The target was DNA polymerase III subunit chi from Gammaproteobacteria.

Target sequence: MTQVDFYVLQENGSLTAHAAVGRIAEKALSRGHQIFVQVKDEAAAIALHDSLWTFREASFLPHAIAGTDDGEPLVIGWDEPPVEQDDVLINTTGAVPGHFARFGRLAEIVAPDAATLEASREAWRFYRDRGYPLAKHDLS

Starting minibinder sequence: SKYEEEVQKLIEKAKEAVEKAREKLTPEEIRKLHEKVKKFWKVAIELLRKKPSPEEEEELLEKLEELLEEIVEFVEEVLKR

Folding the sequences together gives this model.
């Protein structure tokens, strides 16, 4: 059953959403996981890719945008993940991903703005009401 | 396991090497470094995820050490500039 972890960013903290993704992904990779990062759209995928590609947010992440990947352990996409992706899902969209239950682990990245916080509360209730293991982590 | 701990040590060393060079890389050097990091991680993940036999573990660990040396040497060339 998918284990769900919410990672809540601090409004007055210096940790950006891209840096949080990088930190969480690096830890998962060091534990031997394969990762799909779900973003909202192509523009968000390019922005995250640029942050990681220049080694600024997380200096040690081998990644690719979905459709251009060739064995990278971290793949960024905005559409449904390929069926072979079933290990770790990092969600940045604020909405429950329709395919999340295929993954062993789900990380929900929660930015501090009001709209994202509200969407994340709805997602939290969704997972809770269905009996998924839930945990919350405050990142700074 | 003993080999998992060694893999974690090699990952940390590779990360430290990349961090030393990160603000000095040209676009071409970034591309080259990503290819080396990709190769390193493929071997590291095989060790961490697949739980290979003891013989396979030794071979993969030796390969991981070689790939770490390639990253370190690449970074050292960048830093000499």
């Amino acid at each position: 059953m998918t284990q769900v972890d919410f990672y809540v960013l601090q409004e007055n903290g210096s940790l950006t959403a891209h840096a949080a993704v990088g930190r969480i992904a690096e830890k998962a990779l060091s534990r031997g996981h394969q990762i799909f990062v779900q973003v909202k759209d192509e523009a968000a995928a390019i922005a995250l890719h640029d942050s990681l590609w220049t080694f600024r947010e997380a200096s040690f992440l081998p990644h690719a945008i979905a459709g251009t990947d060739d064995g990278e352990p971290l793949v960024i996409g905005w559409d449904e993940p390929p069926v072979e992706q079933d290990d770790v899902l990092i969600n940045t969209t604020g909405a429950v991903p329709g395919h999340f239950a295929r993954f062993g682990r789900l990380a929900e990245i929660v930015a501090p703005d009001a709209a994202t916080l509200e969407a994340s509360r709805e997602a939290w209730r969704f997972y809770r009401d269905r009996g998924y293991p839930l945990a919350k982590h405050d990142l700074s | 396991s003993k080999y998992e701990e060694e893999v974690q040590k090699l990952i940390e060393k590779a990360k430290e090497a990349v961090e030393k060079a990160r603000e000095k890389l040209t676009p071409e050097e970034i591309r080259k470094l990503h290819e080396k990091v990709k190769k390193f991680w493929k071997v590291a993940i095989e060790l961490l995820r697949k739980k290979p036999s003891p013989e396979e573990e030794e071979e993969l660990l030796e390969k991981l050490e070689e790939l770490l040396e390639e990253i370190v040497e690449f970074v050292e060339e960048v830093l000499k500039r």

All structures and binding effects reported here were predicted, and none was measured.

The first variant, K15Y with L48W, appeared to impair predicted binding severely. In the starting binder, Lys15 on the first helix had formed a salt bridge with target Glu26 and lain against Phe60, while Leu48 on the second helix had covered target Ser30, Arg31 and Gly32. The variant could not be placed reliably, so the lost charge and the added bulk remained equally possible causes.

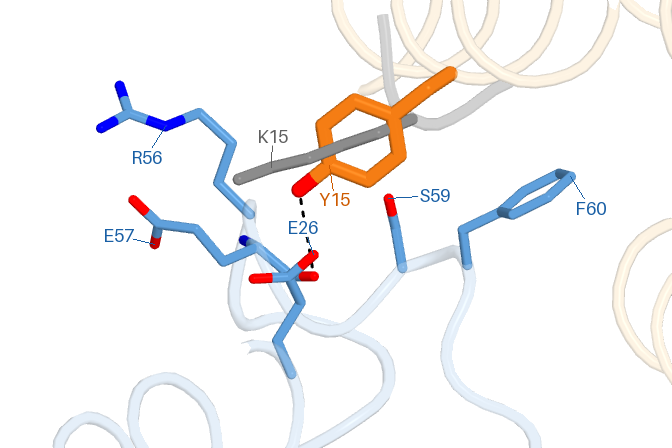
K15Y near target Glu26 and Phe60, with the old side chain in gray, the new one in orange and target residues in blue. Only one of the repeated predictions is pictured each time, with dashes for its possible hydrogen bonds; the text follows the consensus of the predictions, so the two can differ.

Weaker binding was computed for R31E with H34Y. Binder position 31 stayed against target Trp53 despite its reversed charge. His34 had hydrogen-bonded to the Trp53 backbone, whereas the longer tyrosine bonded to target Glu72 and the His63 backbone. Both position 34 and binder Leu33 lost touch with target Phe55, which may have outweighed the new bonds.

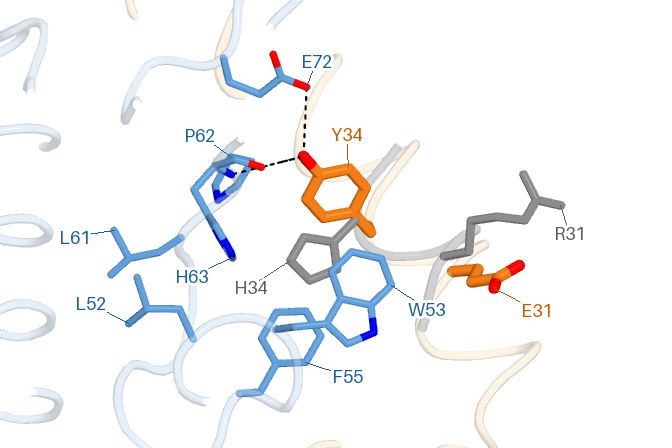
H34Y and R31E, with target Trp53, Phe55, His63 and Glu72.

The pairing of K15Y and R22W was flagged for a possible loss of affinity. Binder Tyr15 retained a hydrogen bond to target Glu26 but, being neutral, could not form the salt bridge. Further along the helix, Trp22 met target Ser59 where the arginine had met Phe55, and binder Glu19 lost its hydrogen bond to Ser59. Either mutation could have been responsible.

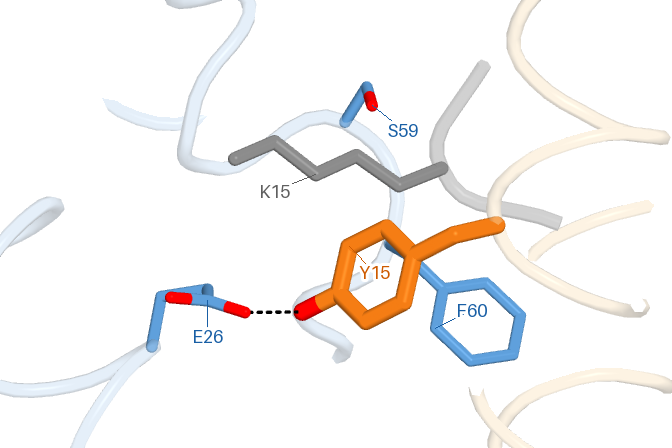
K15Y beside target Glu26, Ser59 and Phe60.

According to the model, K42Q with L48N probably lowered affinity. Binder Lys42 had made no lasting contact, so suspicion fell on the exchange of Leu48 for a smaller, polar residue less suited to covering target Ser30 to Gly32. No dependable pose was obtained to support this reading.

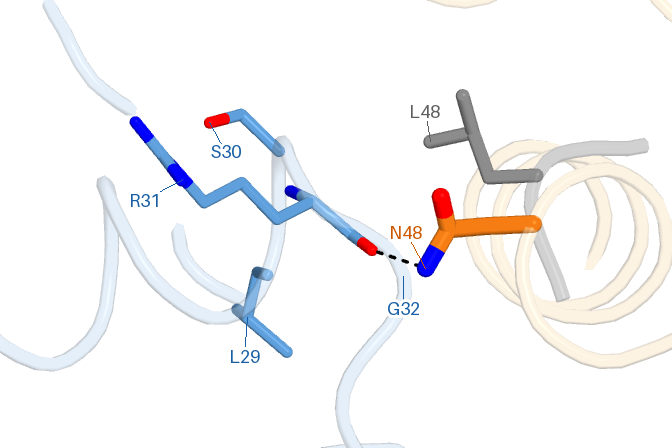
L48N beside target Ser30, Arg31 and Gly32.

I30K alone appeared to improve predicted binding, and this variant became the best design so far. At the start of the binder's second helix, Ile30 had rested on target Trp53 and Phe55, whereas the lysine had no stable partner. Elsewhere, binder His34 gained a hydrogen bond to target Glu72 and Ile45 reached target Leu29, while several other contacts lapsed. The local contacts did not explain the gain, which may have reflected a shift in how the binder sat.

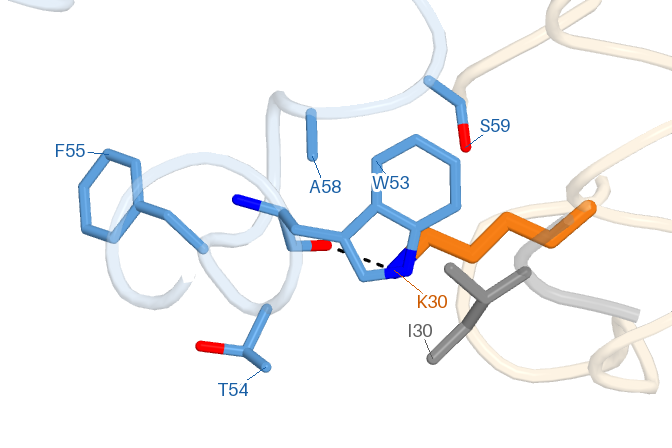
I30K near target Trp53 and Phe55.

Tighter binding was computed for E23K with V37L, and both were carried forward. Binder position 23 stayed clear of the target. In the second helix, Leu37 lay on target Phe60 and Pro62 as valine had, and its extra carbon plausibly filled this hydrophobic patch better. Binder Lys38 also gained a salt bridge with target Asp70, and Trp41 reached target Leu61. The positive charge added by E23K may have contributed too.

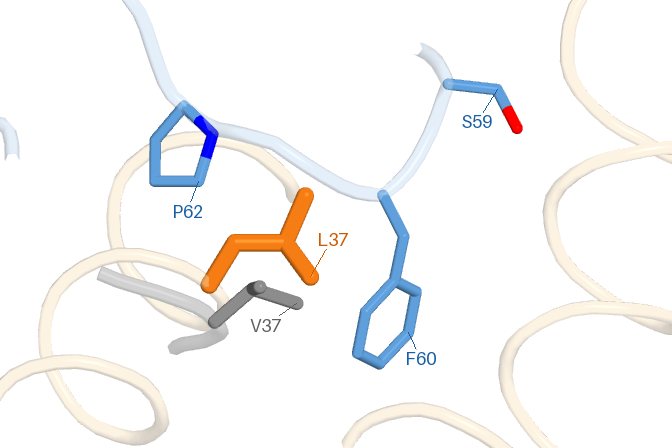
V37L beside target Ser59, Phe60 and Pro62.

A14F with L48D was flagged for a possible large loss of affinity. Binder Ala14 had touched target Phe60, and the bulkier phenylalanine spread onto Ser59 as well, while Asp48 gave up the leucine's contacts with target Ser30 to Gly32. The binder's Lys15 salt bridge and His34 hydrogen bond also disappeared. Crowding at one site and lost hydrophobic cover at the other could each have displaced the helices.

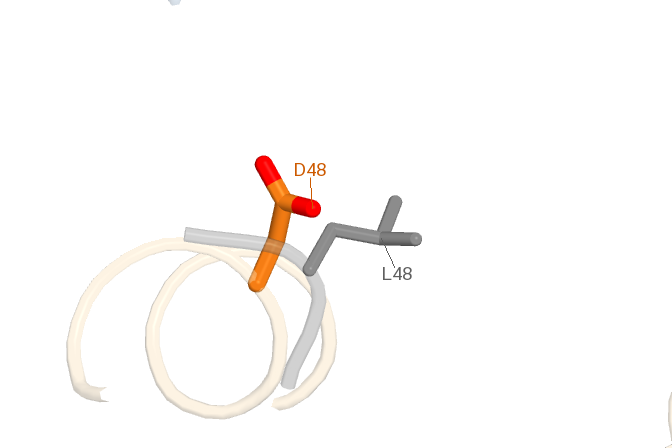
L48D, with the old binder laid onto the new pose and no target residue close enough to be drawn.

The model indicated that A14L, K38R, F40G and R49K together probably lowered affinity sharply. Binder Ala14 and Phe40 had both touched target Phe60, Lys38 had paired with target Asp70 and Glu72, and Arg49 had lain against target Gly32. Both basic positions kept their charge, making the glycine, which removed a ring and tends to destabilize helices, and the enlargement at position 14 likelier causes. The variant's placement was too uncertain to tell.

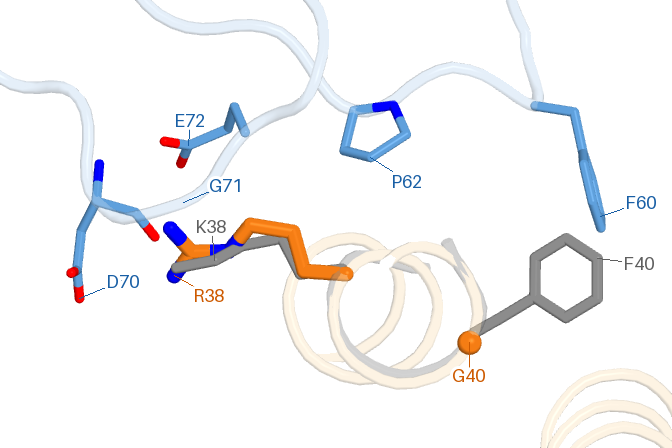
K38R and F40G near target Phe60, Asp70 and Glu72, with the variant laid onto the earlier design's pose.

A14G with F40Q appeared to impair predicted binding greatly. Both binder positions lost their contact with target Phe60, and binder Lys38 came away from target Pro62. Glycine offered no side chain and glutamine a polar one, so poorer burial of the target's aromatic ring, perhaps with looser helices, was a reasonable explanation.

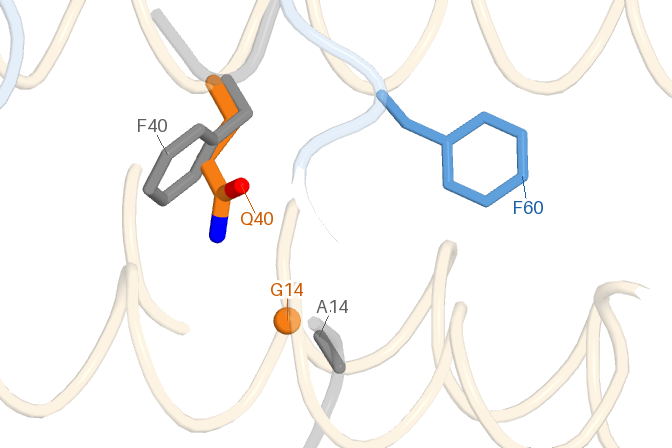
A14G and F40Q around target Phe60.

For R22L with H34N the computation gave tighter binding, and this became the best design so far. Binder Arg22, which by then hydrogen-bonded to the backbone of target Trp53 and Thr54, gave way to a leucine resting on Ser59. Asn34 kept the histidine's bond to target Glu72, added one to the His63 backbone and lay against Trp53 and Pro62. Binder Ile11 reached target Phe60 as Ala14 and Phe40 withdrew. Tyr34 had made similar bonds in a less favored variant, so asparagine's compactness may have mattered, although its effect was not separated from that of R22L.

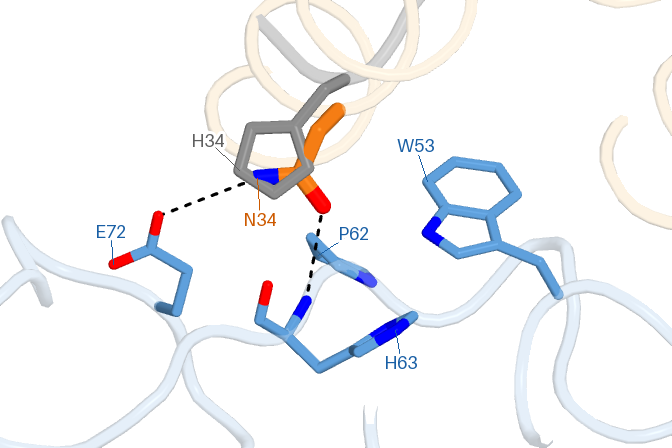
H34N among target Trp53, Pro62, His63 and Glu72.

The combination of E6D, V18I, E19K and N34Q raised a flag for a possible steep fall in affinity. Binder position 6 remained out of contact, and Ile18 kept target Phe60 but lost Ser59. Reversing the charge of binder Glu19 removed its salt bridge with target Arg56, while Gln34, one methylene longer than asparagine, kept the bond to the target His63 backbone but missed Glu72. These polar losses plausibly combined to produce the decline.

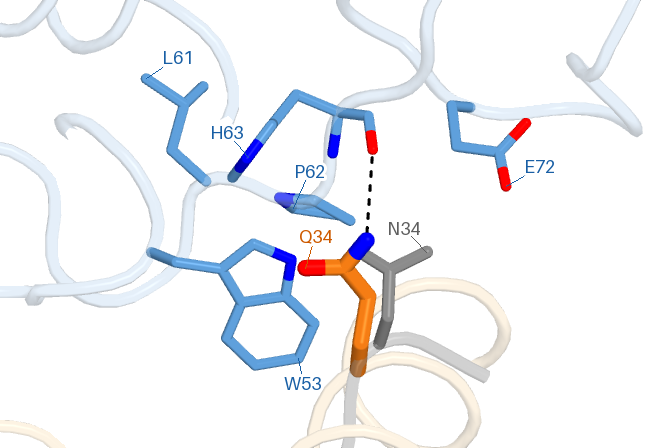
N34Q among target Trp53, Pro62, His63 and Glu72.

In the model, A14F with I45V probably reduced affinity by a wide margin. Binder Phe14 only grazed target Phe60, as the alanine had, and its neighbors Ile11, Lys15 and Val18 each lost a target contact. In the second helix, the shorter Val45 still met target Gly32 but no longer reached Pro73. The large ring thus seemed to add nothing useful, while the valine left a hydrophobic contact unfilled.

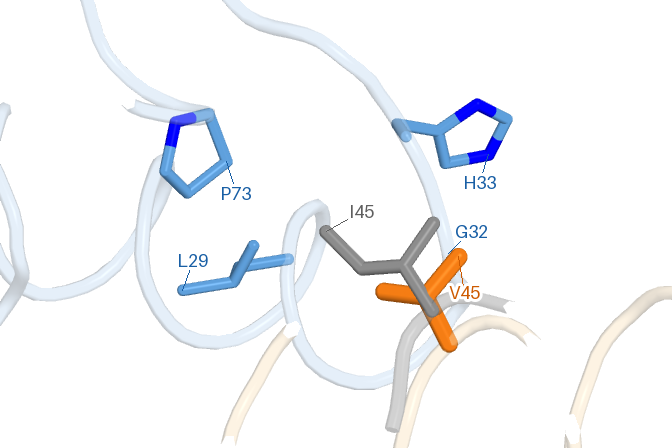
I45V near target Gly32 and Pro73.

K24R with N34H appeared to weaken predicted binding markedly. Neither residue at binder position 24 engaged the target. The restored His34 hydrogen-bonded to target Glu72 but lacked the asparagine's bond to the His63 backbone, and binder Val18 and Leu25 lost target Ser59 and Trp53, respectively. This suggested that the small amide suited the site better than the ring.

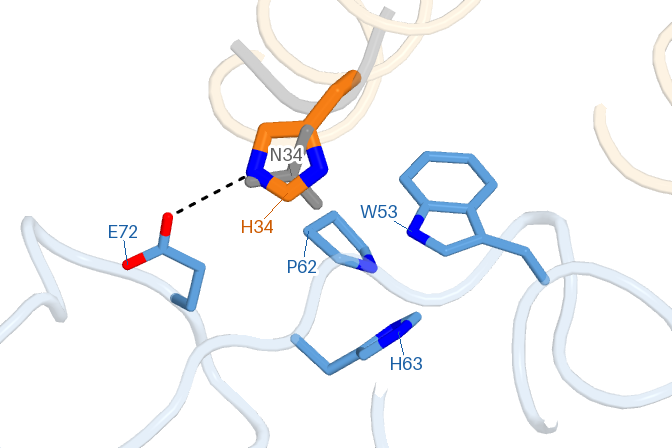
N34H among target Trp53, Pro62, His63 and Glu72.

Stronger binding was computed for I11M, E16D, W41F and V72E together, and all four entered the best design so far. Binder Met11 lay on target Ser30 where isoleucine had touched Phe60, and Asp16 formed a salt bridge with target Arg56 that the glutamate had not. Phe41 kept the tryptophan's contacts with target Phe60, Leu61 and Pro62, giving up Leu29, Ser30 and a hydrogen bond to the Phe60 backbone. Position 72, on the binder's third helix, made no contact, but binder Arg49 gained a hydrogen bond to target His33. The new polar interactions may have helped, though no single mutation could be credited.

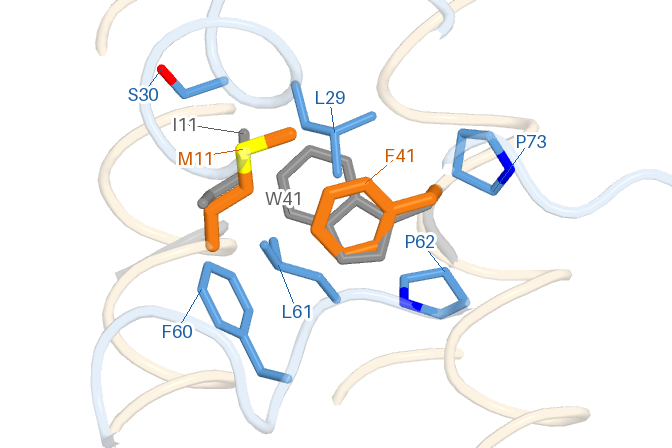
W41F and I11M, with target Ser30, Phe60, Leu61 and Pro62.

Q8V was flagged as probably neutral for affinity and was not retained. Early in the binder's first helix, Gln8 had hydrogen-bonded to the backbone of target Ser30, which valine's side chain could not do. The bond therefore seemed dispensable, perhaps because water could replace it at the edge of the interface.

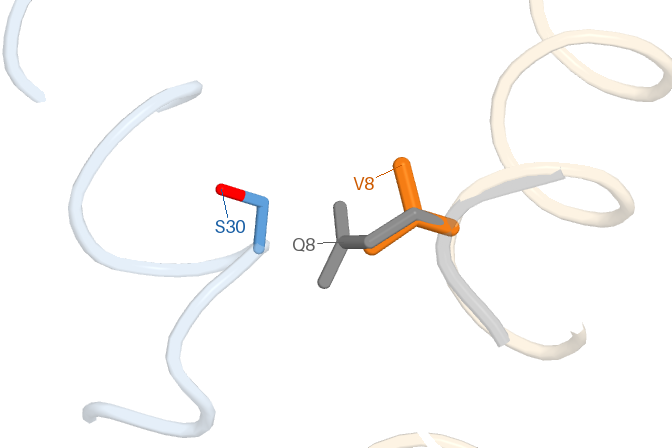
Q8V near target Ser30.

According to the model, K24R alone probably left affinity about the same, and it was not kept. The binder retained its charge at a position with no stable target contact. Although the background had since changed, this pointed to N34H as the cause of the earlier loss when the two were combined.

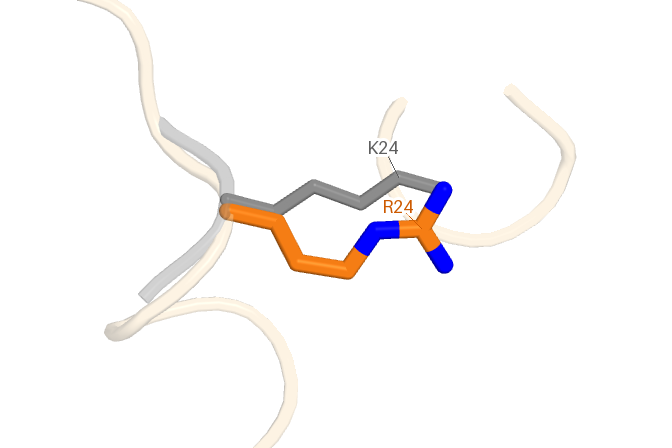
K24R, with no target residue close enough to be drawn.

N34F with K38N appeared to impair predicted binding heavily. Binder Asn34 had bonded to target His63 and Glu72, and Lys38, one turn along, had bonded to the target Asp70 backbone and formed a salt bridge with Glu72. Phenylalanine lacked the polar groups for the first role, and asparagine the reach and charge for the second. This explanation rested on the old contacts, since no trustworthy pose emerged.

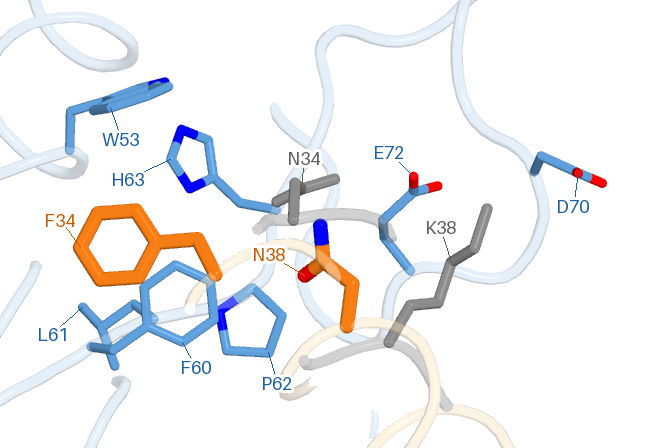
K38N and N34F near target His63, Asp70 and Glu72.

Much weaker binding was computed for L22W, L33I, F41I and R49T together. In the binder, Leu22 had touched target Ser59, Leu33 had touched Trp53, Phe41 had covered Phe60 to Pro62, and Arg49 had bonded to His33. The variant lost an aromatic ring and introduced three β-branched residues, which favor helices less, into the second helix. Its position on the target was unresolved, leaving the cause open.

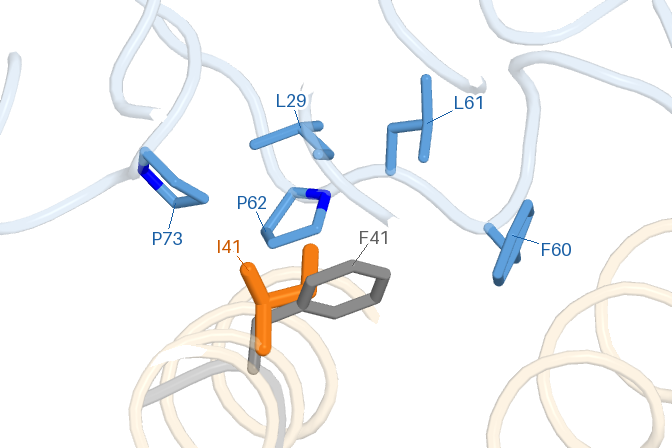
F41I near target Phe60, Leu61 and Pro62, with the variant laid onto the earlier design's pose.

K38L with F41D was flagged for a possible major loss of affinity. Leucine at binder position 38 could not reproduce the lysine's salt bridge with target Glu72, and Asp41 put a charge where a ring had covered target Phe60, Leu61 and Pro62. Both changes seemed chemically mismatched, although the model again settled on no reliable arrangement.

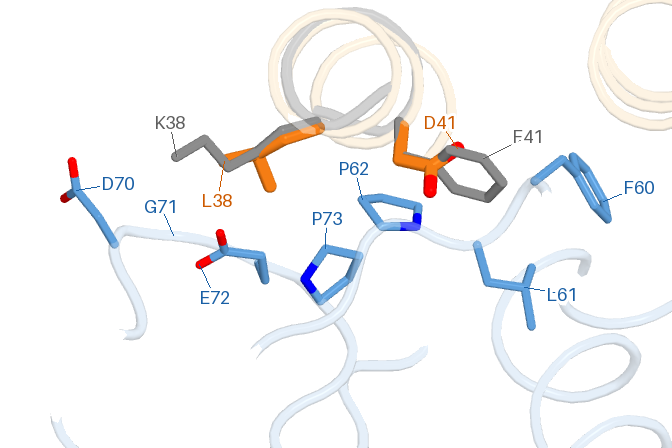
K38L and F41D near target Phe60, Pro62, Asp70 and Glu72, with the variant laid onto the earlier design's pose.

The best design overall carried I11M, E16D, R22L, E23K, I30K, H34N, V37L, W41F and V72E. It was predicted to bind far better than the starting design, and its interface was modelled with confidence.

Final sequence: SKYEEEVQKLMEKAKDAVEKALKKLTPEEKRKLNEKLKKFFKVAIELLRKKPSPEEEEELLEKLEELLEEIEEFVEEVLKR

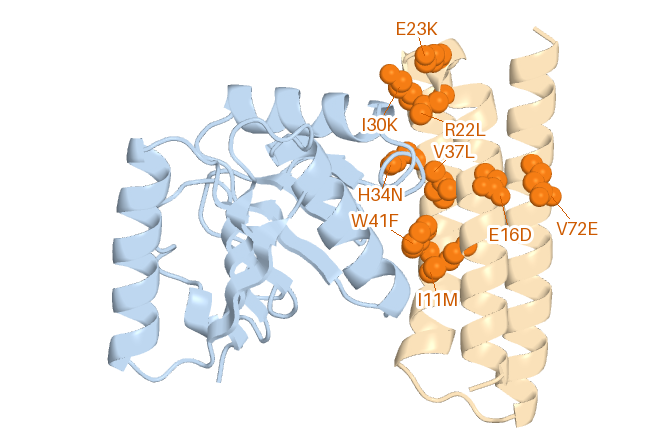
The final complex, with the target in pale blue, the binder in pale orange and the side chains that differ from the start as orange spheres.

Taken together, the predictions favored hydrophobic cover of target Phe60 to Pro62, supplied by binder Val18, Leu37 and an aromatic residue at position 41. Binder Ile45 and Leu48 extended this cover to target Pro73, Arg31 and Gly32, while Leu25, Lys30 and Leu33 lay against target Trp53. Among polar contacts, the predictions favored a compact asparagine at binder position 34, bonding to both the target His63 backbone and Glu72, and a lysine at position 38 facing the acidic Asp70 to Glu72 loop. On the binder's first helix, they favored Lys15 opposite target Glu26 and acidic residues at positions 12, 16 and 19 around target Arg56.

The predictions disfavored variants that replaced the binder's Ala14, Lys38 or Leu48, enlarged Asn34, shortened Ile45, reversed the charge of Glu19, or removed the ring at position 40 or 41. Because these mutations came in combinations, each warning remained an inference. Positions 8 and 24 tolerated the substitutions tested with little change in predicted binding.